Student: The target is the bacterial oxepin-CoA hydrolase / 3-oxo-5,6-dehydrosuberyl-CoA semialdehyde dehydrogenase, or one domain of it: MRAIPFDVNDSELRETFFRRRLFEAILPLHAGTRPRWGRMTAQQMIEHLLWAFELSNGEAEVECSIPEPQRHSLKVFLYDNRPTPREFMNPVLTAGLPPLRHKGLAEATASLRVEADRFIQQASANPDATHTHPVFGPIAMEEWARSHFKHAYHHLLQFGLIGGE

The starting binder is a nanobody: QVQLQESGGGLVQAGGSLRLSCAASGTIYSLDIMGWYRQAPGKEREFVATISHGGNTLYADSVKGRFTISRDNAKNTVYLQMNSLKPEDTAVYYCAVLRLGGPGGFGPIAYWGQGTQVTVSS

Predicted complex (target, then binder):
């Protein structure tokens, strides 16, 4: 699959992405797959996405260090359709990548599948639930869906798993 | 470094209008978010409006329908059109650029202007 439709404001595209297209795109991913930029390994990338889903599912917690009112205004980024440019890597995420949690990539990917499915279920059942995002502070499930789509799309580009068109 | 200069503040009667401008000097990246904040005496600085490089906007509930944010990316300038002004809109208005990250930096960085006084008389 060379391209994925991307419109962060389209709820059906977001849901189709989490249910299917993300996992189709990562099928060619191997433990030795190198990113096109940055130093993240394939398993670190999968576990980074996994951690984000765990936050949205209330299974992990993080504090947002960005003070009000600035964190509120950053939420406008969640509605902007432009993908994150590769030149502006988030140094907070790359400077402190945690130790690997799984024996290998296959187990990490299976865990990601489980948590993505749980997210879809929880977002439908309790759309008003809020959990803290490390950049945006407390956000509800629709804003989490926008964050997940934008976040995962960026890493799919980073690992050459989708084309820019 | 980004430097910000607000203009357009002043004294206006309730129901009136003002237009604020803020010019940014220095490099503005496509992920930079520009916005307006305000601080009344004895209160904490609060969010008013923000706009992404792509033109997406967000407003505080207290100003929705009365204020309009816009930006000119060629001039690196953000505007706030304030209509139907109320005495509770009286504050120092600050322009800001929020940068999520970039070369040589860590985490979000905020650049602030010096502020412009808006006073709405009853």
């Amino acid at each position: 699959m060379r391209a994925i439709p991307f419109d962060v404001n389209d709820s059906e595209l977001r849901e189709t992405f989490f249910r299917r297209r993300l996992f189709e795109a990562i099928l060619p991913l191997h433990a030795g797959t190198r990113p096109r930029w940055g130093r993240m390994t394939a398993q670190q990338m999968i576990e980074h996405l996994l951690w984000a889903f765990e936050l949205s599912n209330g299974e992990a917690e993080v504090e947002c260090s960005i003070p009000e009112p600035q964190r509120h205004s950053l939420k406008v980024f969640l509605y902007d359709n432009r993908p994150t440019p590769r030149e502006f890597m988030n140094p907070v995420l790359t400077a402190g990548l945690p130790p690997l949690r799984h024996k290998g990539l296959a187990e990490a990917t299976a865990s990601l599948r489980v948590e993505a499915d749980r997210f879809i279920q929880q977002a439908s059942a309790n759309p008003d639930a809020t959990h803290t995002h490390p950049v945006f502070g407390p956000i509800a499930m629709e804003e989490w869906a926008r964050s997940h789509f934008k976040h995962a799309y960026h890493h799919l580009l980073q690992f050459g798993l989708i084309g820019g068109e | 470094q980004v430097q910000l200069q607000e203009s357009g503040g002043g004294l206006v009667q309730a129901g009136g209008s003002l237009r604020l401008s803020c010019a940014a000097s220095g490099t503005i990246y496509s992920l930079d978010i520009m916005g307006w904040y305000r601080q009344a005496p004895g209160k904490e600085r609060e969010f008013v409006a923000t706009i992404s490089h792509g033109g997406n906007t967000l407003y505080a509930d207290s100003v929705k329908g009365r204020f309009t944010i816009s930006r000119d990316n060629a001039k690196n300038t953000v505007y706030l059109q304030m209509n139907s002004l109320k005495p509770e809109d009286t504050a120092v208005y600050y322009c800001a650029v929020l940068r999520l990250g970039g070369p040589g930096g860590f985490g979000p960085i905020a650049y602030w202007g010096q502020g412009t006084q808006v006073t709405v008389s009853s």

Where do they meet?

Tutor: On a helical stretch of the target from P69 to Y79, and on loop residues including D80, R82 and P85. Target L74, V76 and F77 offer hydrophobic surface. Numbering is sequential along each chain, not an antibody scheme. All structures and binding changes here are computed predictions rather than observations.

Student: Do the edits S52F, G102E and G105V impair the nanobody's binding?

Tutor: Yes, predicted binding is badly impaired. Binder S52 hydrogen-bonds to target D80, which phenylalanine cannot do, while the two glycines contribute little contact. The variant has no reliable pose, so the cause is uncertain.

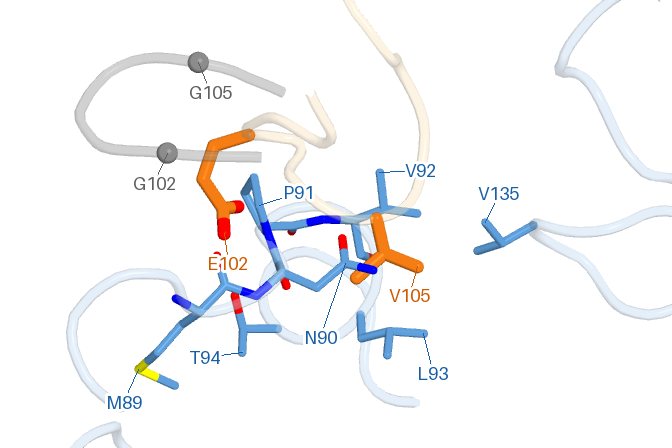
G102E and G105V overlaid on the earlier pose near target M89 and P91, with old side chains gray, new ones orange and target residues blue. Only one of the repeated predictions is pictured each time, with dashes for its possible hydrogen bonds; the text goes by what most predictions agree on, which may be fewer bonds.

Student: Is G54R, N56L and L98V a gain, a loss or neutral?

Tutor: A predicted gain, making this the incumbent, the design to build on. The pose shifts. Binder 54 trades a backbone hydrogen bond to target D80 for packing against R82, despite their like charges. Binder 56 moves from target Y79 to D80, and V98 meets target P69, Q70 and S73. These contacts don't obviously explain the gain.

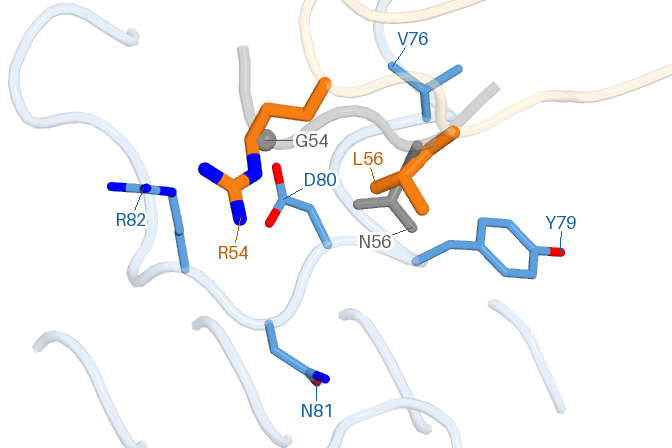
N56L and G54R beside target Y79, D80 and R82.

Student: Does R54G with P108T help or hurt?

Tutor: Neither, as modelled, so the incumbent stays. Glycine sheds both packing and possible repulsion at target R82. Binder 108 loses target Q70 but keeps L74, and binder F106 picks up target M89. The changes may offset one another.

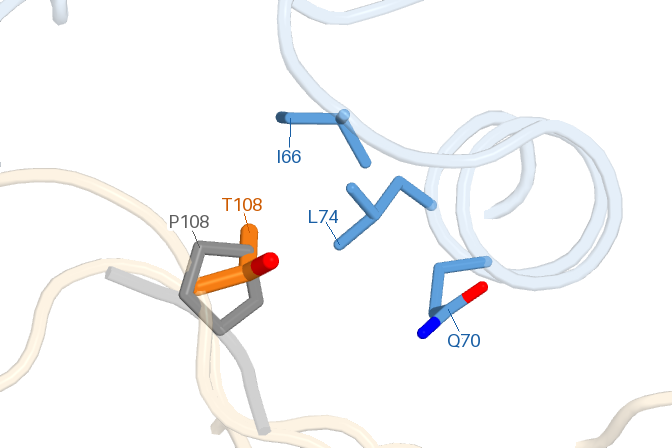
P108T near target I66, Q70 and L74.

Student: Do S52E, L58I and G105K weaken the interaction?

Tutor: Yes, greatly, in the prediction, and no dependable pose emerges. Glutamate at 52 may repel target D80, while isoleucine's different branching may disturb binder L58's fit against target K75, V76 and Y79.

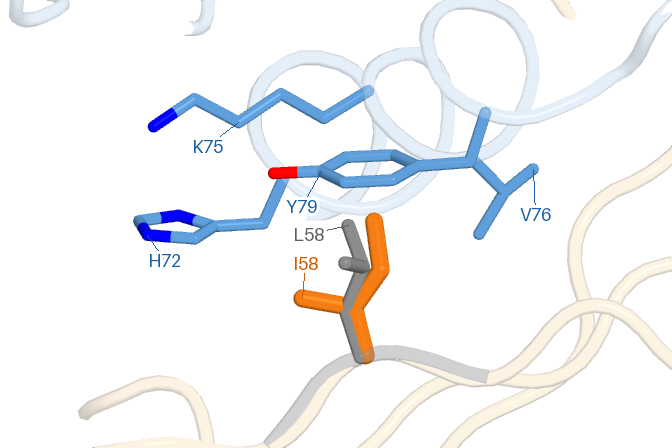
L58I overlaid on the earlier pose near target K75, V76 and Y79.

Student: With L100N, G107I and A110R, does it bind more tightly than the incumbent?

Tutor: No, it is predicted to bind far less tightly, with its placement unresolved. Binder L100 lies against target F77 and P85, nonpolar partners that probably suit asparagine poorly. Arginine may also be too large where binder A110 meets target P69 and Q70.

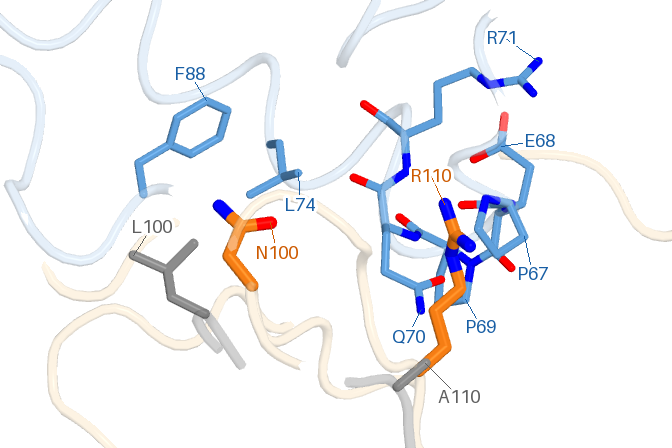
L100N and A110R overlaid on the earlier pose near target P69, Q70 and F88.

Student: How do L31N and F106I change affinity?

Tutor: They probably raise it, by the prediction, and both carry forward. The contacts don't say why: binder 31 goes from packing against target F77 to grazing F77 and R82, and neither residue at 106 holds a steady contact.

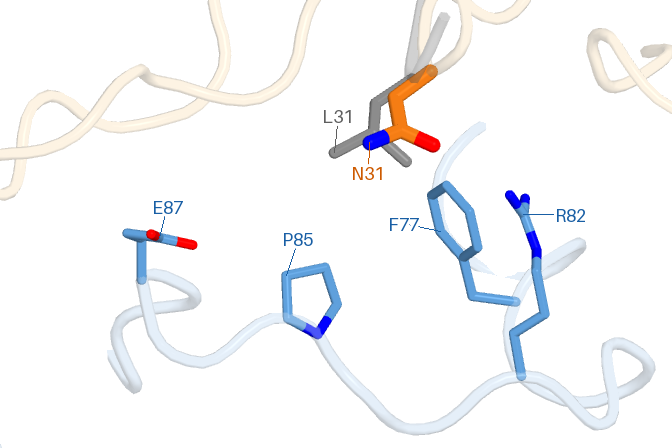
L31N beside target F77, R82 and P85.

Student: Do T50G, R54W and G102D impair binding?

Tutor: Yes, modelled binding suffers severely, and no pose is trustworthy. In the incumbent, binder R54 now forms a salt bridge with target D80, and binder T50 rests on target S73. Tryptophan lacks the charge and glycine the side chain, so either could contribute.

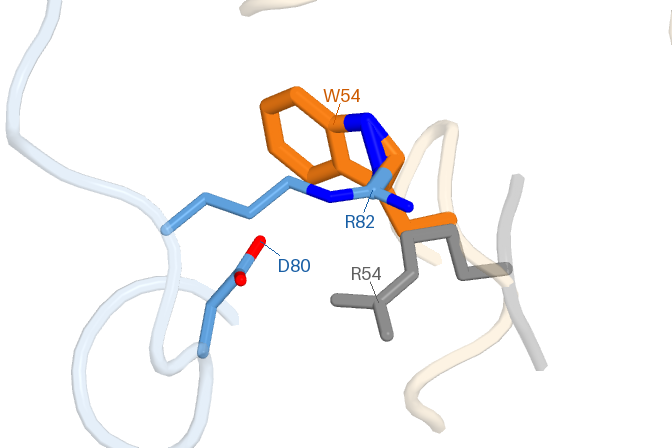
R54W beside target D80 and R82.

Student: How would you label I33R, P108R and I109R: gain, loss or neutral?

Tutor: A large predicted loss, with no settled pose. Binder I33 nestles among target S73, L74, V76 and F77, and binder P108 meets target Q70 and L74. Several long, charged side chains probably fit badly around this largely hydrophobic patch.

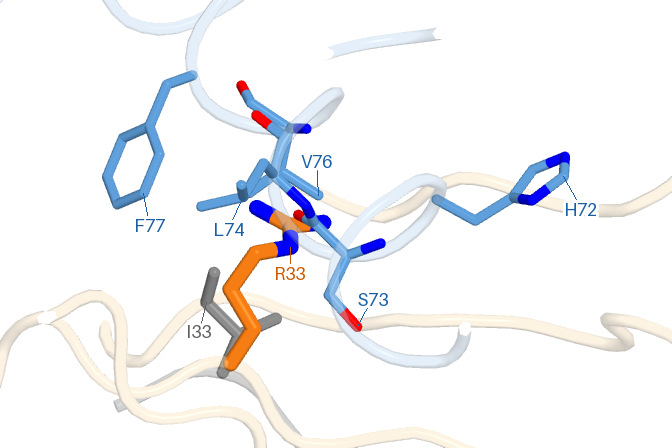
I33R overlaid on the earlier pose near target L74, V76 and F77.

Student: Does N31G with L56M help or hurt?

Tutor: It hurts predicted binding considerably. Binder 31 loses only faint contacts with target F77 and R82, while methionine keeps target D80 and adds Y79. Glycine might loosen CDR1, but the contacts don't explain so large a drop.

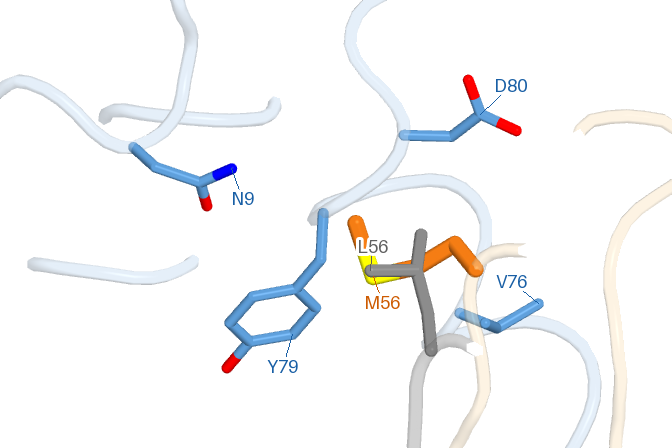
L56M near target V76, Y79 and D80.

Student: Do R54S, L56T and V98L weaken the interaction?

Tutor: No, the modelled interaction tightens, and this becomes the incumbent. Binder S54 replaces the salt bridge to target D80 with a hydrogen bond and touches target R82 without a like charge. T56 spans target V76, Y79 and D80, and the restored L98 meets target Q70 and L74. Small hydroxyl side chains plausibly suit the target's charged loop, though this step isolates no edit.

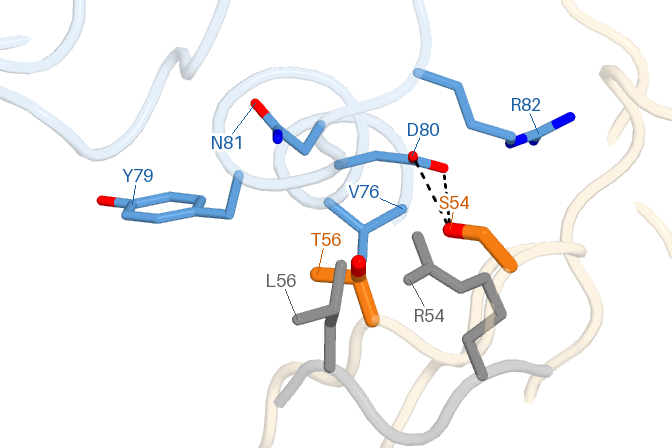
L56T and R54S beside target Y79, D80 and R82.

Student: Does the N31T, S52G and S54P variant bind more tightly than that incumbent?

Tutor: No, it is expected to bind much less tightly. Binder 31 keeps its contact with target P85, but both serines' hydrogen bonds to target D80 disappear, a likely reason for the drop.

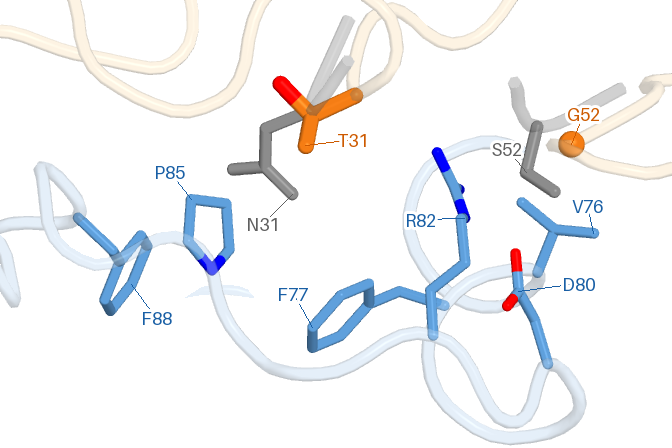
N31T and S52G near target V76, D80 and P85.

Student: What do N31V, I33F and T57Y do to affinity?

Tutor: They probably lower it, and the predicted fall is steep. Contacts change little: binder 31 still meets target P85, 57 still grazes target V76, and 33 loses only target S73. The aromatic ring may fit less well than isoleucine, but that is conjecture.

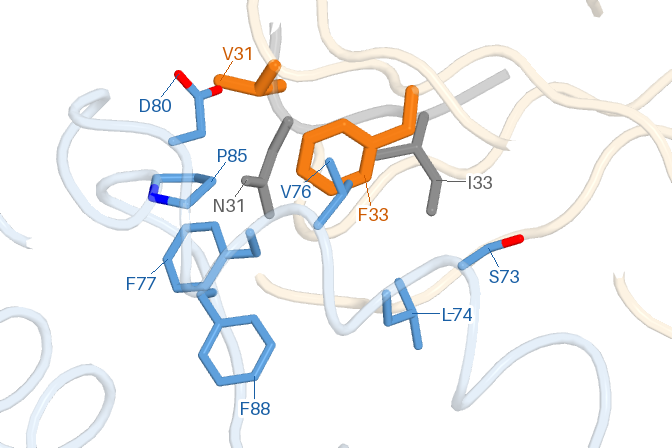
I33F and N31V near target S73, V76, F77 and P85.

Student: Do H53Y, G101L and P108V impair binding?

Tutor: No, predicted binding is left about the same, and the incumbent stays. Binder 53 and 101 only brush the target before and after. Valine at 108 keeps target I66 and adds L74, without a net benefit in this combination.

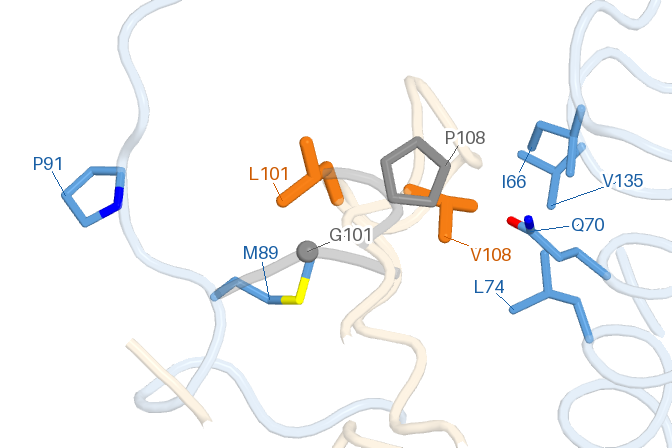
P108V and G101L near target I66, L74 and M89.

Student: Gain, loss or neutral for S30R, L58Q and G101N?

Tutor: A heavy computed loss, with no convincing pose. Binder S30's backbone hydrogen-bonds to target R82, so arginine there might bring repulsion. Glutamine may also be a poor substitute for leucine against target K75, V76 and Y79.

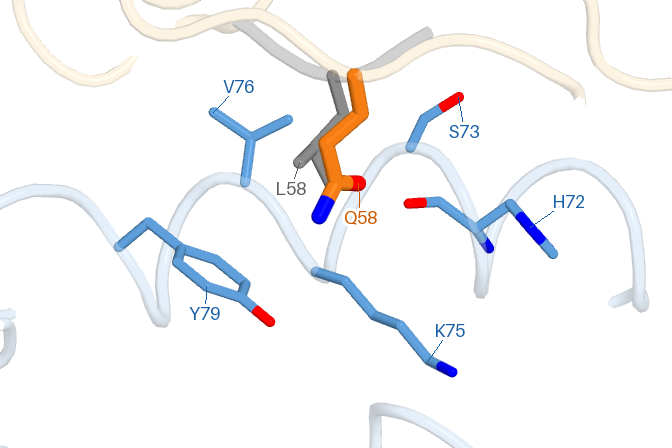
L58Q beside target K75, V76 and Y79.

Student: Do S30D, P103G and P108L help or hurt?

Tutor: They help predicted binding, and all three join the incumbent. Binder D30 keeps the backbone bond to target R82 and may add charge attraction. Binder 108 exchanges target I66 for Q70 and L74, while binder L98 gives up L74. Position 103 has no steady contact either way. The credit can't be divided among them.

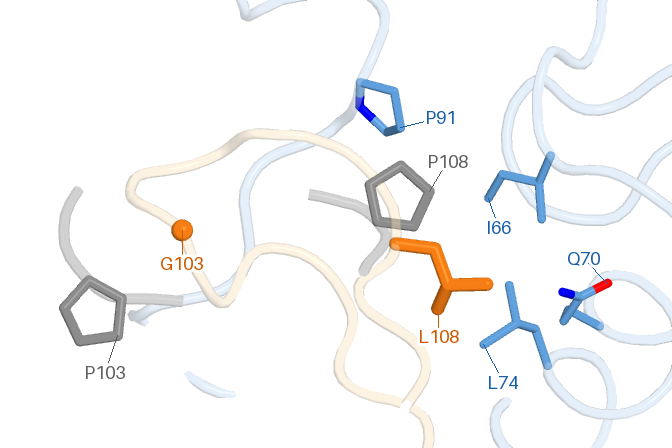
P108L and P103G with target I66, Q70, L74 and P91.

Student: Do S52T, H53W and G102L weaken the interaction?

Tutor: No, the modelled interaction is essentially unaffected, and the edits aren't kept. Threonine preserves the hydrogen bond to target D80, consistent with a hydroxyl mattering at 52. Binder W53 and L102 merely skim target R82 and F88, respectively.

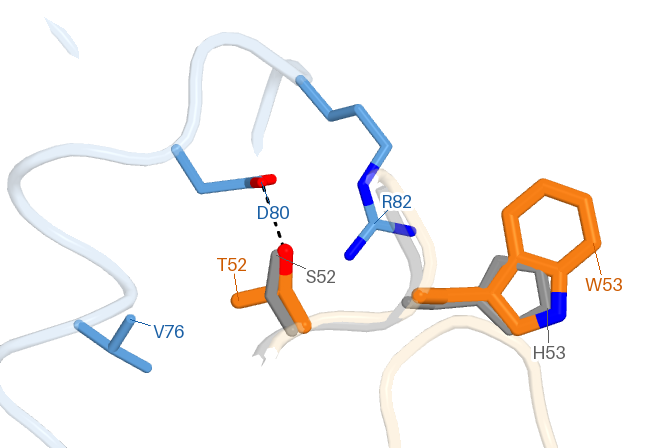
S52T and H53W near target V76, D80 and R82.

Student: With D30S, I33S and L58M, is binding tighter than the incumbent's?

Tutor: No, it is predicted to be far weaker. Serine at 33 gives up isoleucine's broad packing and only grazes target V76, while binder 30 loses its bond to target R82. Methionine keeps leucine's partners, so the first two edits look the likelier causes.

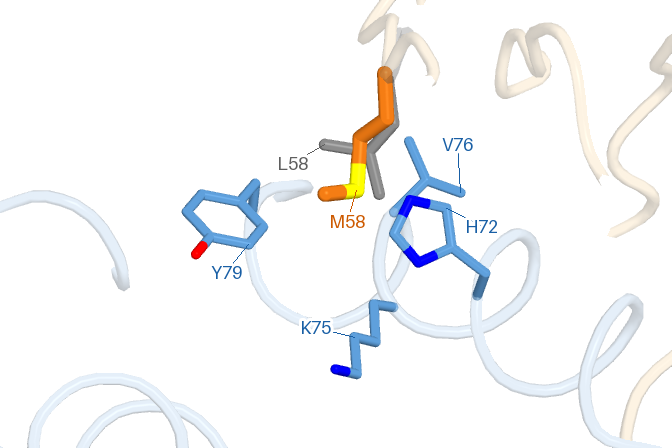
L58M beside target K75, V76 and Y79.

Student: Which design comes out best?

Tutor: The incumbent, carrying S30D, L31N, G54S, N56T, P103G, F106I and P108L. Its modelled interface is confident, and it is predicted to bind far better than the start: QVQLQESGGGLVQAGGSLRLSCAASGTIYDNDIMGWYRQAPGKEREFVATISHSGTTLYADSVKGRFTISRDNAKNTVYLQMNSLKPEDTAVYYCAVLRLGGGGGIGLIAYWGQGTQVTVSS

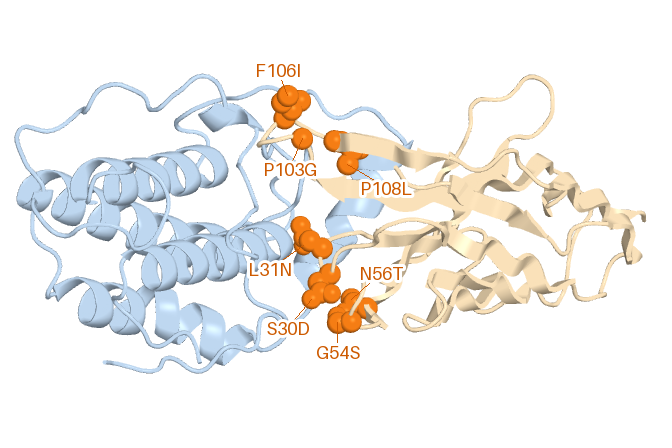
The final complex, with the target pale blue, the binder pale orange and side chains that differ from the start as orange spheres.

Student: So what does this target want from a binder?

Tutor: The predictions favor aliphatic side chains along the helical stretch: binder I33 against target L74, V76 and F77, binder L58 against target K75, V76 and Y79, and binder L108 against target Q70 and L74. Binder L98 and the framework aromatics Y37, F47 and W112 cover the target's P69 to S73 end, while binder L100 reaches target F88.

Around target D80, they favor small hydrogen-bond donors: serine or threonine at binder 52, serine at 54 and threonine at 56. Binder 30 supplies a backbone bond to target R82, where aspartate appears to suit.

They argue against replacing binder I33 or L58, removing the hydroxyl at 52, or putting arginines on the hydrophobic patch. Since every step combines edits, each of these preferences remains an inference.